# Fitting an antibody to an acidic helix

A surface that mixes carboxylates with greasy side chains poses an awkward chemical problem. Covering the nonpolar groups is favorable, but stripping water from the charges beside them is costly. The site considered here, a helical stretch and its adjoining loops on a Brevundimonas MmcQ/YjbR family DNA-binding protein, presented just that mixture.

Target sequence: MTRDEVRALLLSLPGVEDGVSYGEPSFKVAGKFFTWLRPKLDDSIVVHLDNLDERELLIEMDPATFHFTDHYRDHPIVLARIAAVDPVWLKAALERRWRKVAPKRLVKDYDAA

Starting antibody Fv: VH: QVQLQESGPGLVKPSETLSLTCTVSGFSISNAIIHWVRQAPGKGLEWLGVIATDGRTGYNTPFTSRLTISVDTSKNQFSLKLSSVTAADTAVYYCARGRERAIDHWGQGTLVTVSS VL: EIVLTQSPDFQSVTPKEKVTITCRASQSVDNYLHWYQQKPDQSPKLLIKHISTLESGIPSRFSGSGSGTDFTLTINSLEAEDAATYYCQQQYTLPTTFGQGTKLEIK

The predicted pose of the binder on its target:
């Protein structure tokens, strides 16, 4: 994917707004932190996971796409290289995070559509 | 104690499909990674592919059109199918557990001979 | 694809000697370089992971070193039971690859 495609995917989720945090693109939903793009970390997107075992599987199965830095070691987060990440996988992963962060009404309206 | 056991027919005819099963025990299969590796008689190790328990796979480039790796979590079983076999596919076939981007436990291996 | 080249292909060695096996990668593999031992008619066994970390139960006479593209397996004071073929393996990227192997025989 390209950075613009990832941005479009993020903004396609209801209530997601773009911004900047520490000089890098950031995204919020209803004022709550959603995720980042990290150009400085090998042009990756931050992807929130359910647990650290999921990160291990992703990296073991696709180390060209998935990685992490020491900053994220103890957090259930993986970095996905934008150039290599599969769009279908990324959309599903971002939607799972969005459902956890977004207001319940917004999620309900989304599921009813 | 971690155990992996390969099983399947020892003889396969050319052009047919080689089919193997790996049965695992002694570790949680819920987040497991299993590699398949083969070794032709007197030769080195050749990586075939890998599967995660969620069904995601990765295949070595020469095998992408012929190789299928699958998992049945209810049986603690992983399966390998290699289609259109030739004598060049004669080898000992191993299943092995992935951990920390290394391969830490290997099955005993099963010899498959492709012969007319 | 990352090619691993081992040296030597074969070595006949005397017990108690120090043995060194090298593995050269076609590009950097970070610390995802591992060593396996395969005794005759047996499965491979992980000896050393991440360049230098010994697996549980592996004798301390085995050690690993190196960085970047050049890696070494060392056996201090070789024992007769160490007669085997040794493989390096990288998992920096998929496909994971193995070296061609180094066969050690005891004189």

Binder residues are marked HC (heavy chain) or LC (light chain) and numbered sequentially along each chain, not by an antibody scheme. All structures and effects on binding were computed, not measured, and reflect how a structure prediction model judged the interface.

Each design placed one or more swaps in the template, meaning the best design so far. The first template was the starting Fv, which had no reliable predicted pose on the target.

## Design 1: HC R101L and LC L94S

HC R101 lay in CDR-H3 and LC L94 in CDR-L3, two of the antigen-binding loops, and neither had assignable contacts. These swaps, when placed in the template, shifted predicted binding unfavorably. One removed a positive charge and the other a nonpolar side chain, but no dependable pose emerged to show which mattered. Both were dropped.

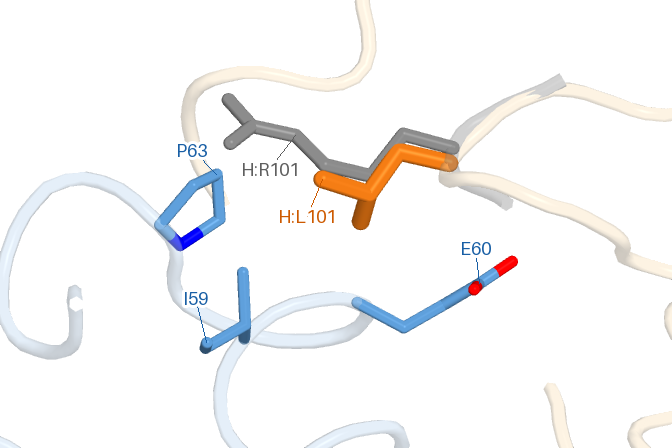
HC R101L is shown with target I59, E60 and P63, with the old side chain gray, the new one orange and target residues blue. Here and below, any dashes link polar atoms that lie close in one sampled model; the text follows the consensus of the predictions, so the two can differ.

## Design 2: HC I51L and HC G98K

These swaps rearranged the branching of HC I51 in CDR-H2 and put a long cation at HC G98 in CDR-H3, both without known partners. Relative to the template, the pair seemed to disfavor formation of the modelled complex and was discarded. The pose remained uncertain, leaving the loss unexplained.

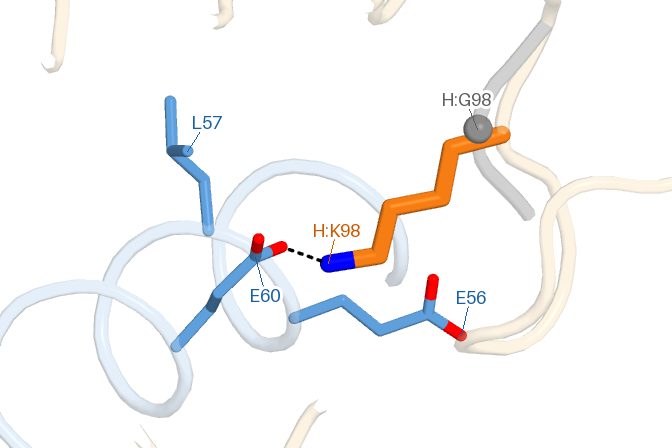
HC G98K is shown with target E56, L57 and E60, with the old binder laid onto the new pose.

## Design 3: LC T93R

LC T93, a small polar CDR-L3 residue with no established contact, became arginine. Introducing this swap was predicted to lower binding, so the template stood. No trustworthy pose appeared, suggesting that an added positive charge here could not by itself settle the antibody on the target.

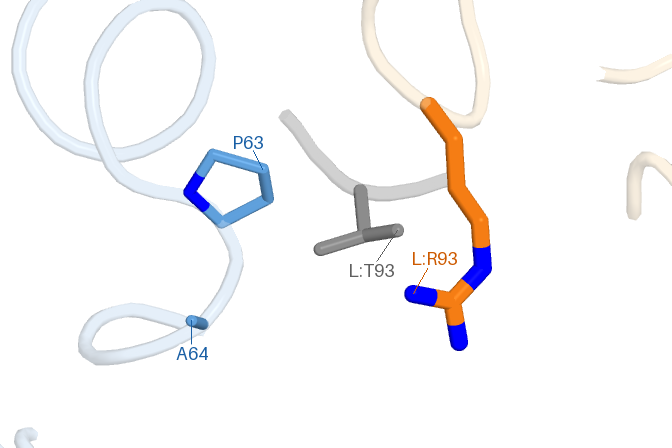
LC T93R is shown with target P63 and A64.

## Design 4: HC A52L, HC R56L and LC L94Y

Two leucines entered CDR-H2 and a tyrosine entered CDR-L3, replacing residues whose contacts were unknown. Predicted binding with these swaps worsened, and none was kept. The extra nonpolar and aromatic surface produced no clear docking, and the blame could not be divided among the three.

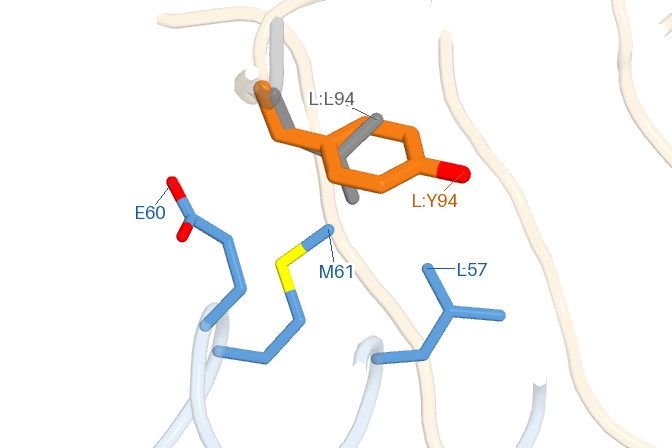
LC L94Y is shown with target L57, E60 and M61, with the old binder overlaid on the new pose.

## Design 5: HC A52S, HC T53S and LC L94G

Next came two serines in CDR-H2 and a glycine in CDR-L3, again at positions without defined partners. This combination tended to worsen computed binding and was set aside. Small residues offer little surface to bury, although the placement was too doubtful to confirm that explanation.

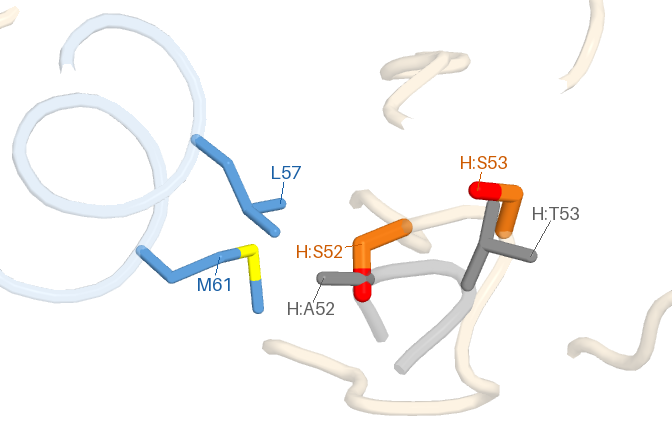
HC A52S and HC T53S are shown with target L57 and M61.

## Design 6: HC I33F, HC A52N and HC G98S

An aromatic ring entered CDR-H1, while polar side chains entered CDR-H2 and CDR-H3. What the old residues touched was unknown. Placed in the template, the three swaps moved predicted binding in an unfavorable direction and were dropped. The pose stayed unresolved, and a joint result gave no verdict on any single swap.

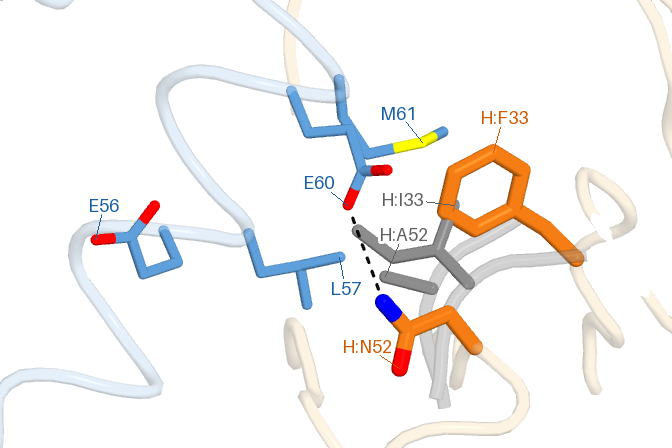
HC I33F and HC A52N are shown with target E56, L57, E60 and M61.

## Design 7: HC T57G, HC A102L and LC T93P

These swaps altered CDR-H2, CDR-H3 and CDR-L3, respectively, where no contacts had been established. Compared with the template, they appeared to disfavor the predicted complex and were not retained. Glycine loosens a backbone and proline restricts it, so loop shape may have suffered, but there was no reliable pose to check.

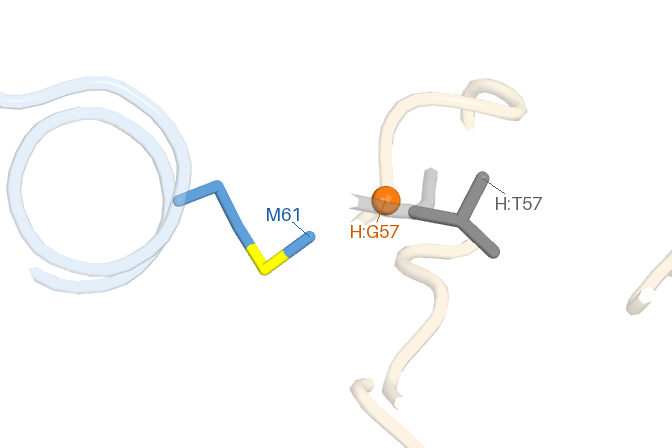
HC T57G is shown with target M61.

## Design 8: HC A32Y and HC V50F

Aromatic rings replaced HC A32 in CDR-H1 and HC V50 in CDR-H2, neither of which had a known partner. Introducing them was predicted to leave binding about the same, and the template was unchanged. The added bulk seemed tolerated but gave the antibody no definite seat.

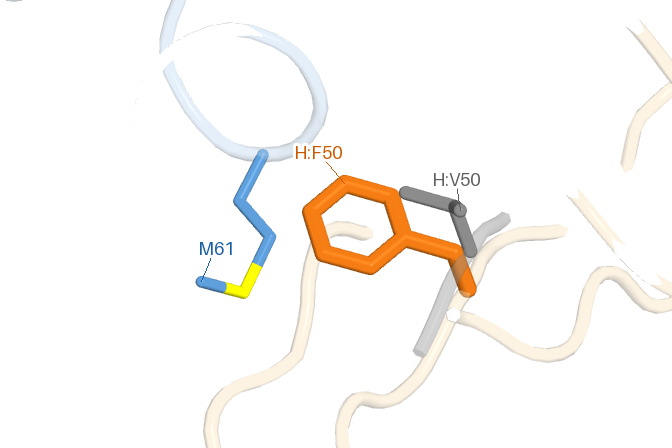
HC V50F is shown with target M61.

## Design 9: HC I33Q

HC I33 in CDR-H1, its contacts still undefined, gave way to polar glutamine. Computed binding with this swap worsened, and isoleucine stayed. Because the change came alone, it hinted that the position preferred a nonpolar side chain, though the pose was again unreliable.

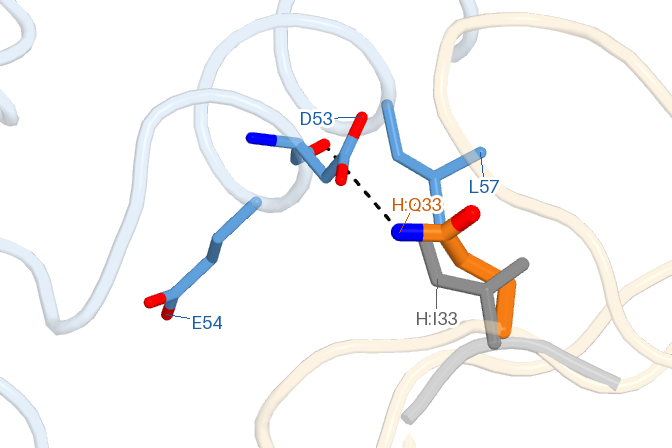
HC I33Q is shown with target D53, E54 and L57, with the old binder laid onto the new pose.

## Design 10: HC I51L and HC A52L

Two CDR-H2 neighbors without assigned contacts both became leucine, which tended to worsen predicted binding. The pair was discarded, with no settled pose to explain the result. Each swap had now appeared in two losing designs, but neither had been tested alone.

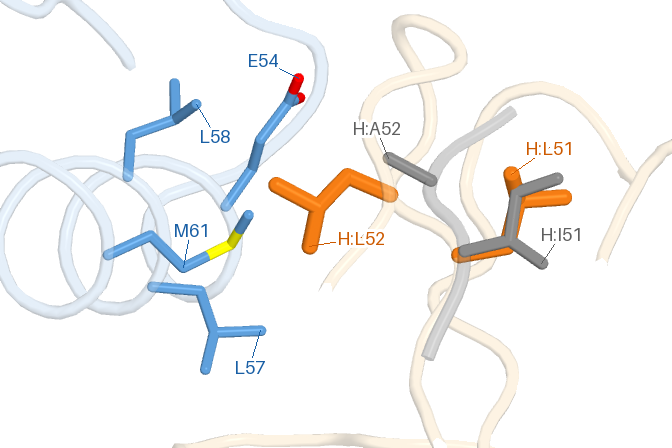
HC I51L and HC A52L are shown with target E54, L57, L58 and M61, with the old binder overlaid on the new pose.

## Design 11: HC I33F, HC V50I and LC L94F

Three nonpolar residues in CDR-H1, CDR-H2 and CDR-L3, all without known contacts, grew larger while staying nonpolar. When placed in the template, these swaps shifted predicted binding favorably by a large margin, and this design became the template.

A credible pose now appeared. HC F33 lay against target E56, L57, E60 and M61, HC I50 met target M61, and LC F94 covered target M61 and P63. The likely gain was a hydrophobic cluster built by both chains around the methionine, with the HC ring also using the methylene stems of the glutamates. No swap could take sole credit, and HC I33F had already been part of a loss in design 6.

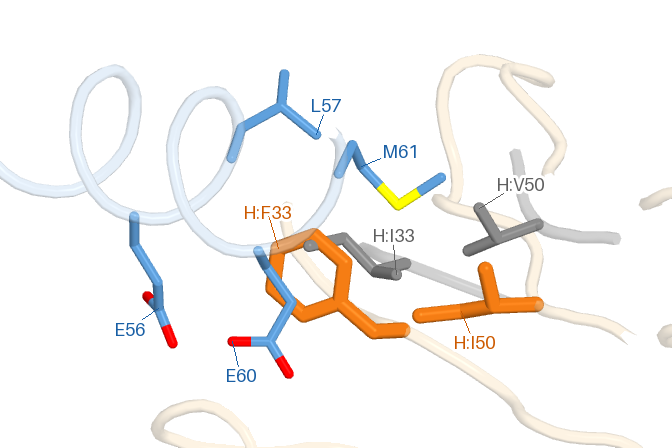
HC I33F and HC V50I are shown with target E56, L57, E60 and M61.

## Design 12: HC D54S and LC Q91R

HC D54 in CDR-H2 had only grazed target L57, as LC Q91 in CDR-L3 had grazed target E60. Relative to the template, swapping them for serine and arginine seemed to disfavor the modelled complex, and the pair was dropped.

HC S54 still brushed target L57. LC R91 formed a salt bridge with target E60 and a hydrogen bond to its backbone, while HC R56 moved from target L57 to M61. These attractive contacts did not explain the loss. Possibly the cost of dehydrating and accommodating arginine exceeded what the bridge repaid.

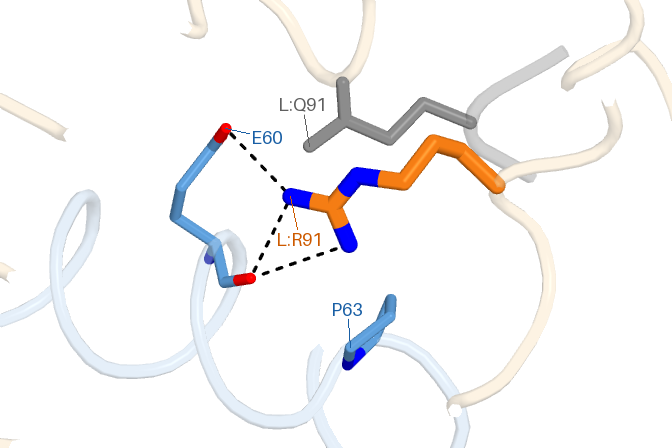
LC Q91R is shown with target E60 and P63.

## Design 13: HC N31G, HC A52S and LC Q91R

In the template, HC N31 of CDR-H1 hydrogen-bonded to target E56, HC A52 rested on target M61, and LC Q91 skimmed target E60. Introducing the three swaps was predicted to lower binding, so none was kept.

HC G31 made no lasting contact, HC S52 only brushed target L57, and LC R91 again bonded to target E60. The pose shifted, bringing LC Y32 and LC Y92 onto target P63 but parting HC F33 from target M61 and LC F94 from target P63. Disturbing the cluster may have outweighed the gains. Both designs containing LC Q91R had lost, though neither isolated it.

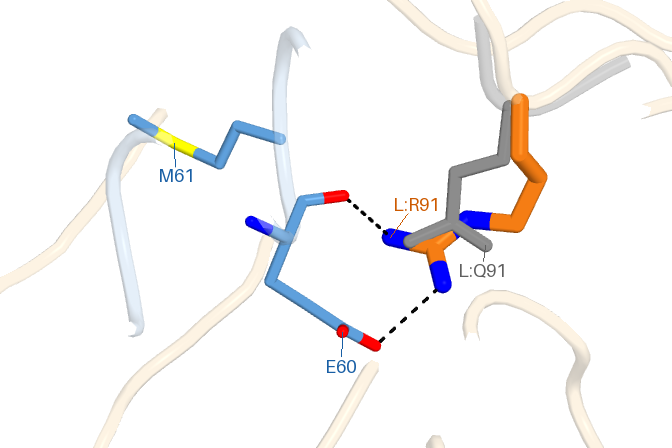
LC Q91R is shown with target E60 and M61, with the old binder laid onto the new pose.

## Design 14: HC R56L and LC T93R

HC R56 in CDR-H2 had leaned on target L57, whereas LC T93 had no steady partner. Predicted binding with these swaps improved, and the design became the template.

HC L56 lay against target E54, and LC R93 reached target A64. As the pose shifted, HC I50 gained target L57 and LC Y32 gained target P63. In exchange, HC N31 lost its hydrogen bond, HC F33 and HC A52 left target M61, and HC D54 approached the like charge of target D53.

The arginine made no salt bridge, so better overall packing seemed the likelier explanation. LC T93R alone had lost in design 3, meaning either that its effect depended on context or that HC R56L carried this gain.

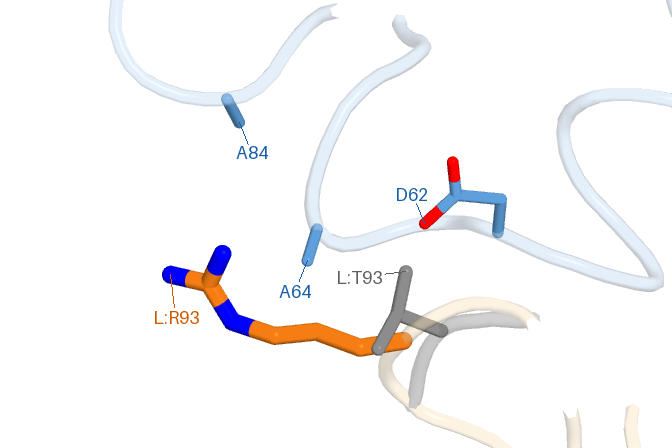
LC T93R is shown with target D62, A64 and A84, with the old binder overlaid on the new pose.

## Design 15: HC G98D, HC R99K and LC R93Y

HC G98 and HC R99 in CDR-H3 had both lightly touched target E60, and LC R93 had rested on target A64. Swapping all three tended to worsen computed binding, and the template stood.

HC K99 and LC Y93 kept their predecessors' contacts, but HC D98 pressed a carboxylate against target E60. Repulsion was the most plausible cause of the loss, even though HC R101 gained a salt bridge to the same glutamate.

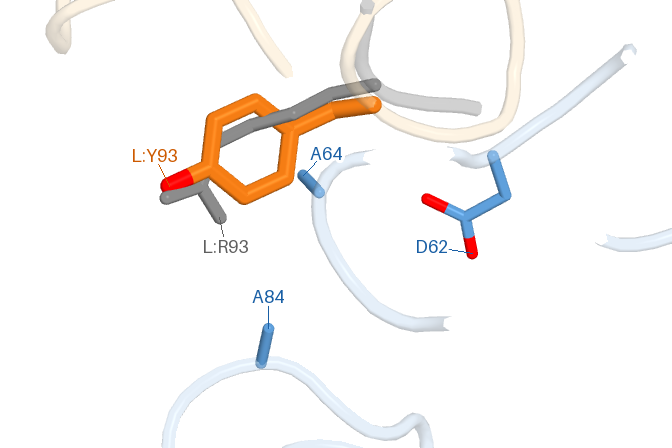
LC R93Y is shown with target D62, A64 and A84.

## Design 16: HC D54S, LC R93K and LC F94G

HC D54 had sat near target D53, and LC R93 against target A64. LC F94 had covered target M61 and D62, with a backbone hydrogen bond to the latter. Placed in the template, these swaps shifted predicted binding unfavorably and were discarded.

HC S54 settled against target D53, and LC K93 still met target A64. LC G94 kept the hydrogen bond, which needs no side chain, but gave up the packing. Losing the ring probably cost more than any relief of repulsion returned.

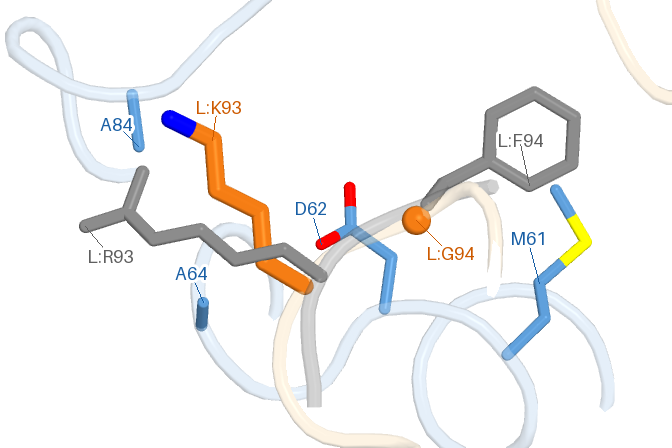
LC R93K and LC F94G are shown with target M61, D62, A64 and A84.

## Design 17: HC D54P and LC R93Q

Proline replaced HC D54 beside target D53, and glutamine replaced LC R93 on target A64. Relative to the template, the pair seemed to strongly disfavor the predicted complex and was dropped.

HC P54 scarcely reached target D53, and LC Q93 only skimmed target M61, D62 and A64. The pose moved, and LC F94 lost its backbone hydrogen bond to target D62. Proline may have distorted CDR-H2, or the shorter glutamine may have supported CDR-L3 poorly.

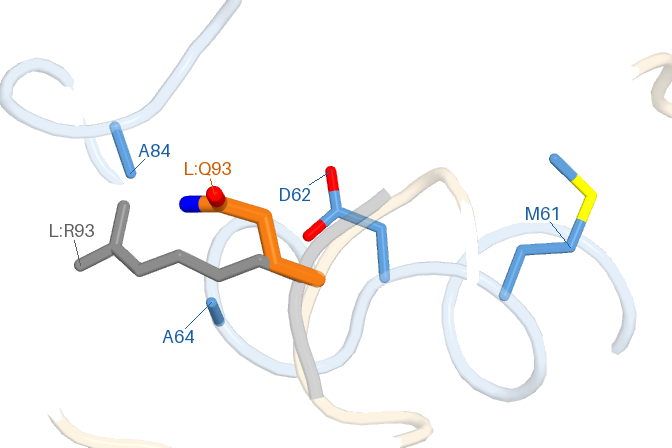
LC R93Q is shown with target M61, D62, A64 and A84.

## Design 18: HC D54S

HC D54, still close to the carboxylate of target D53, became serine with no accompanying change. Introducing this swap was predicted to raise binding, and it was kept.

HC S54 nestled against target D53, probably removing repulsion while remaining small and polar. This suggested that the LC swaps had caused the loss in design 16. Design 12 had paired the serine with LC Q91R, before the two aspartates had come together. Proline had also removed the charge in design 17, but brought backbone constraints and a second swap.

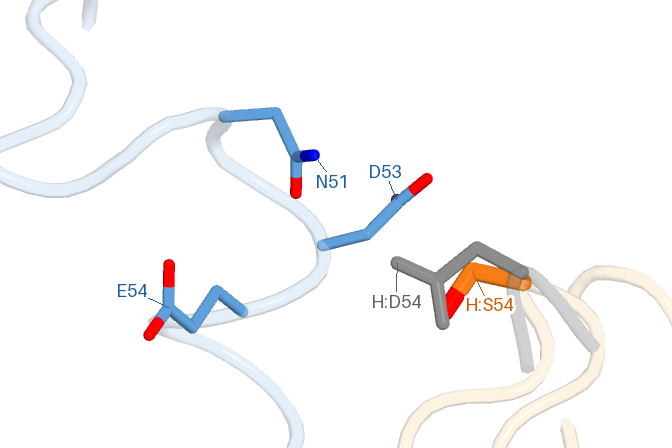
HC D54S is shown with target N51, D53 and E54.

## The final design

Design 18 was the best overall, with a confidently modelled interface and far better predicted binding than the start. It carried HC I33F, HC V50I, HC D54S, HC R56L, LC T93R and LC L94F.

Final sequence: VH: QVQLQESGPGLVKPSETLSLTCTVSGFSISNAFIHWVRQAPGKGLEWLGIIATSGLTGYNTPFTSRLTISVDTSKNQFSLKLSSVTAADTAVYYCARGRERAIDHWGQGTLVTVSS VL: EIVLTQSPDFQSVTPKEKVTITCRASQSVDNYLHWYQQKPDQSPKLLIKHISTLESGIPSRFSGSGSGTDFTLTINSLEAEDAATYYCQQQYRFPTTFGQGTKLEIK

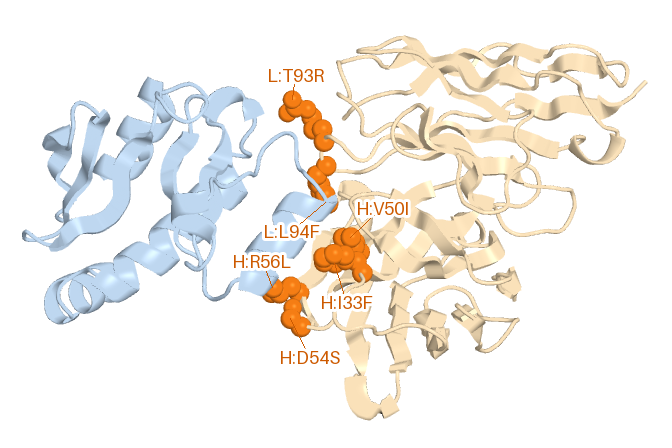
The final complex is shown with the target pale blue, the binder pale orange and the side chains that differ from the start as orange spheres.

## What this target wants from a binder

The predictions favored nonpolar cover for target L57 and M61 and their acidic neighbors. Aromatic HC F33 lay across target E56, L57 and E60, aliphatic HC I50 spanned target L57 and M61, and aromatic LC F94 covered target M61 and D62. These residues arrived together and are best treated as a set.

Around that core, HC R101 and LC Q91 made hydrogen bonds with target E60 that involved backbone atoms. LC Y32 and LC Y92 laid their rings on target P63, while LC Y92 and LC F94 formed backbone hydrogen bonds with target A64 and D62, respectively. At the rim, the predictions favored small, neutral HC S54 beside target D53 and, as a pair, nonpolar HC L56 on target E54 with long LC R93 on target A64.

The predictions argued against a carboxylate at HC 54. Less certainly, since the swaps came in groups, they also disfavored a carboxylate at HC 98, proline at HC 54, glutamine at LC 93, glycine at LC 94 and arginine at LC 91. Acidic as this site was, the designs that added salt bridges lost, and the computed gains went with close packing and the removal of a like charge.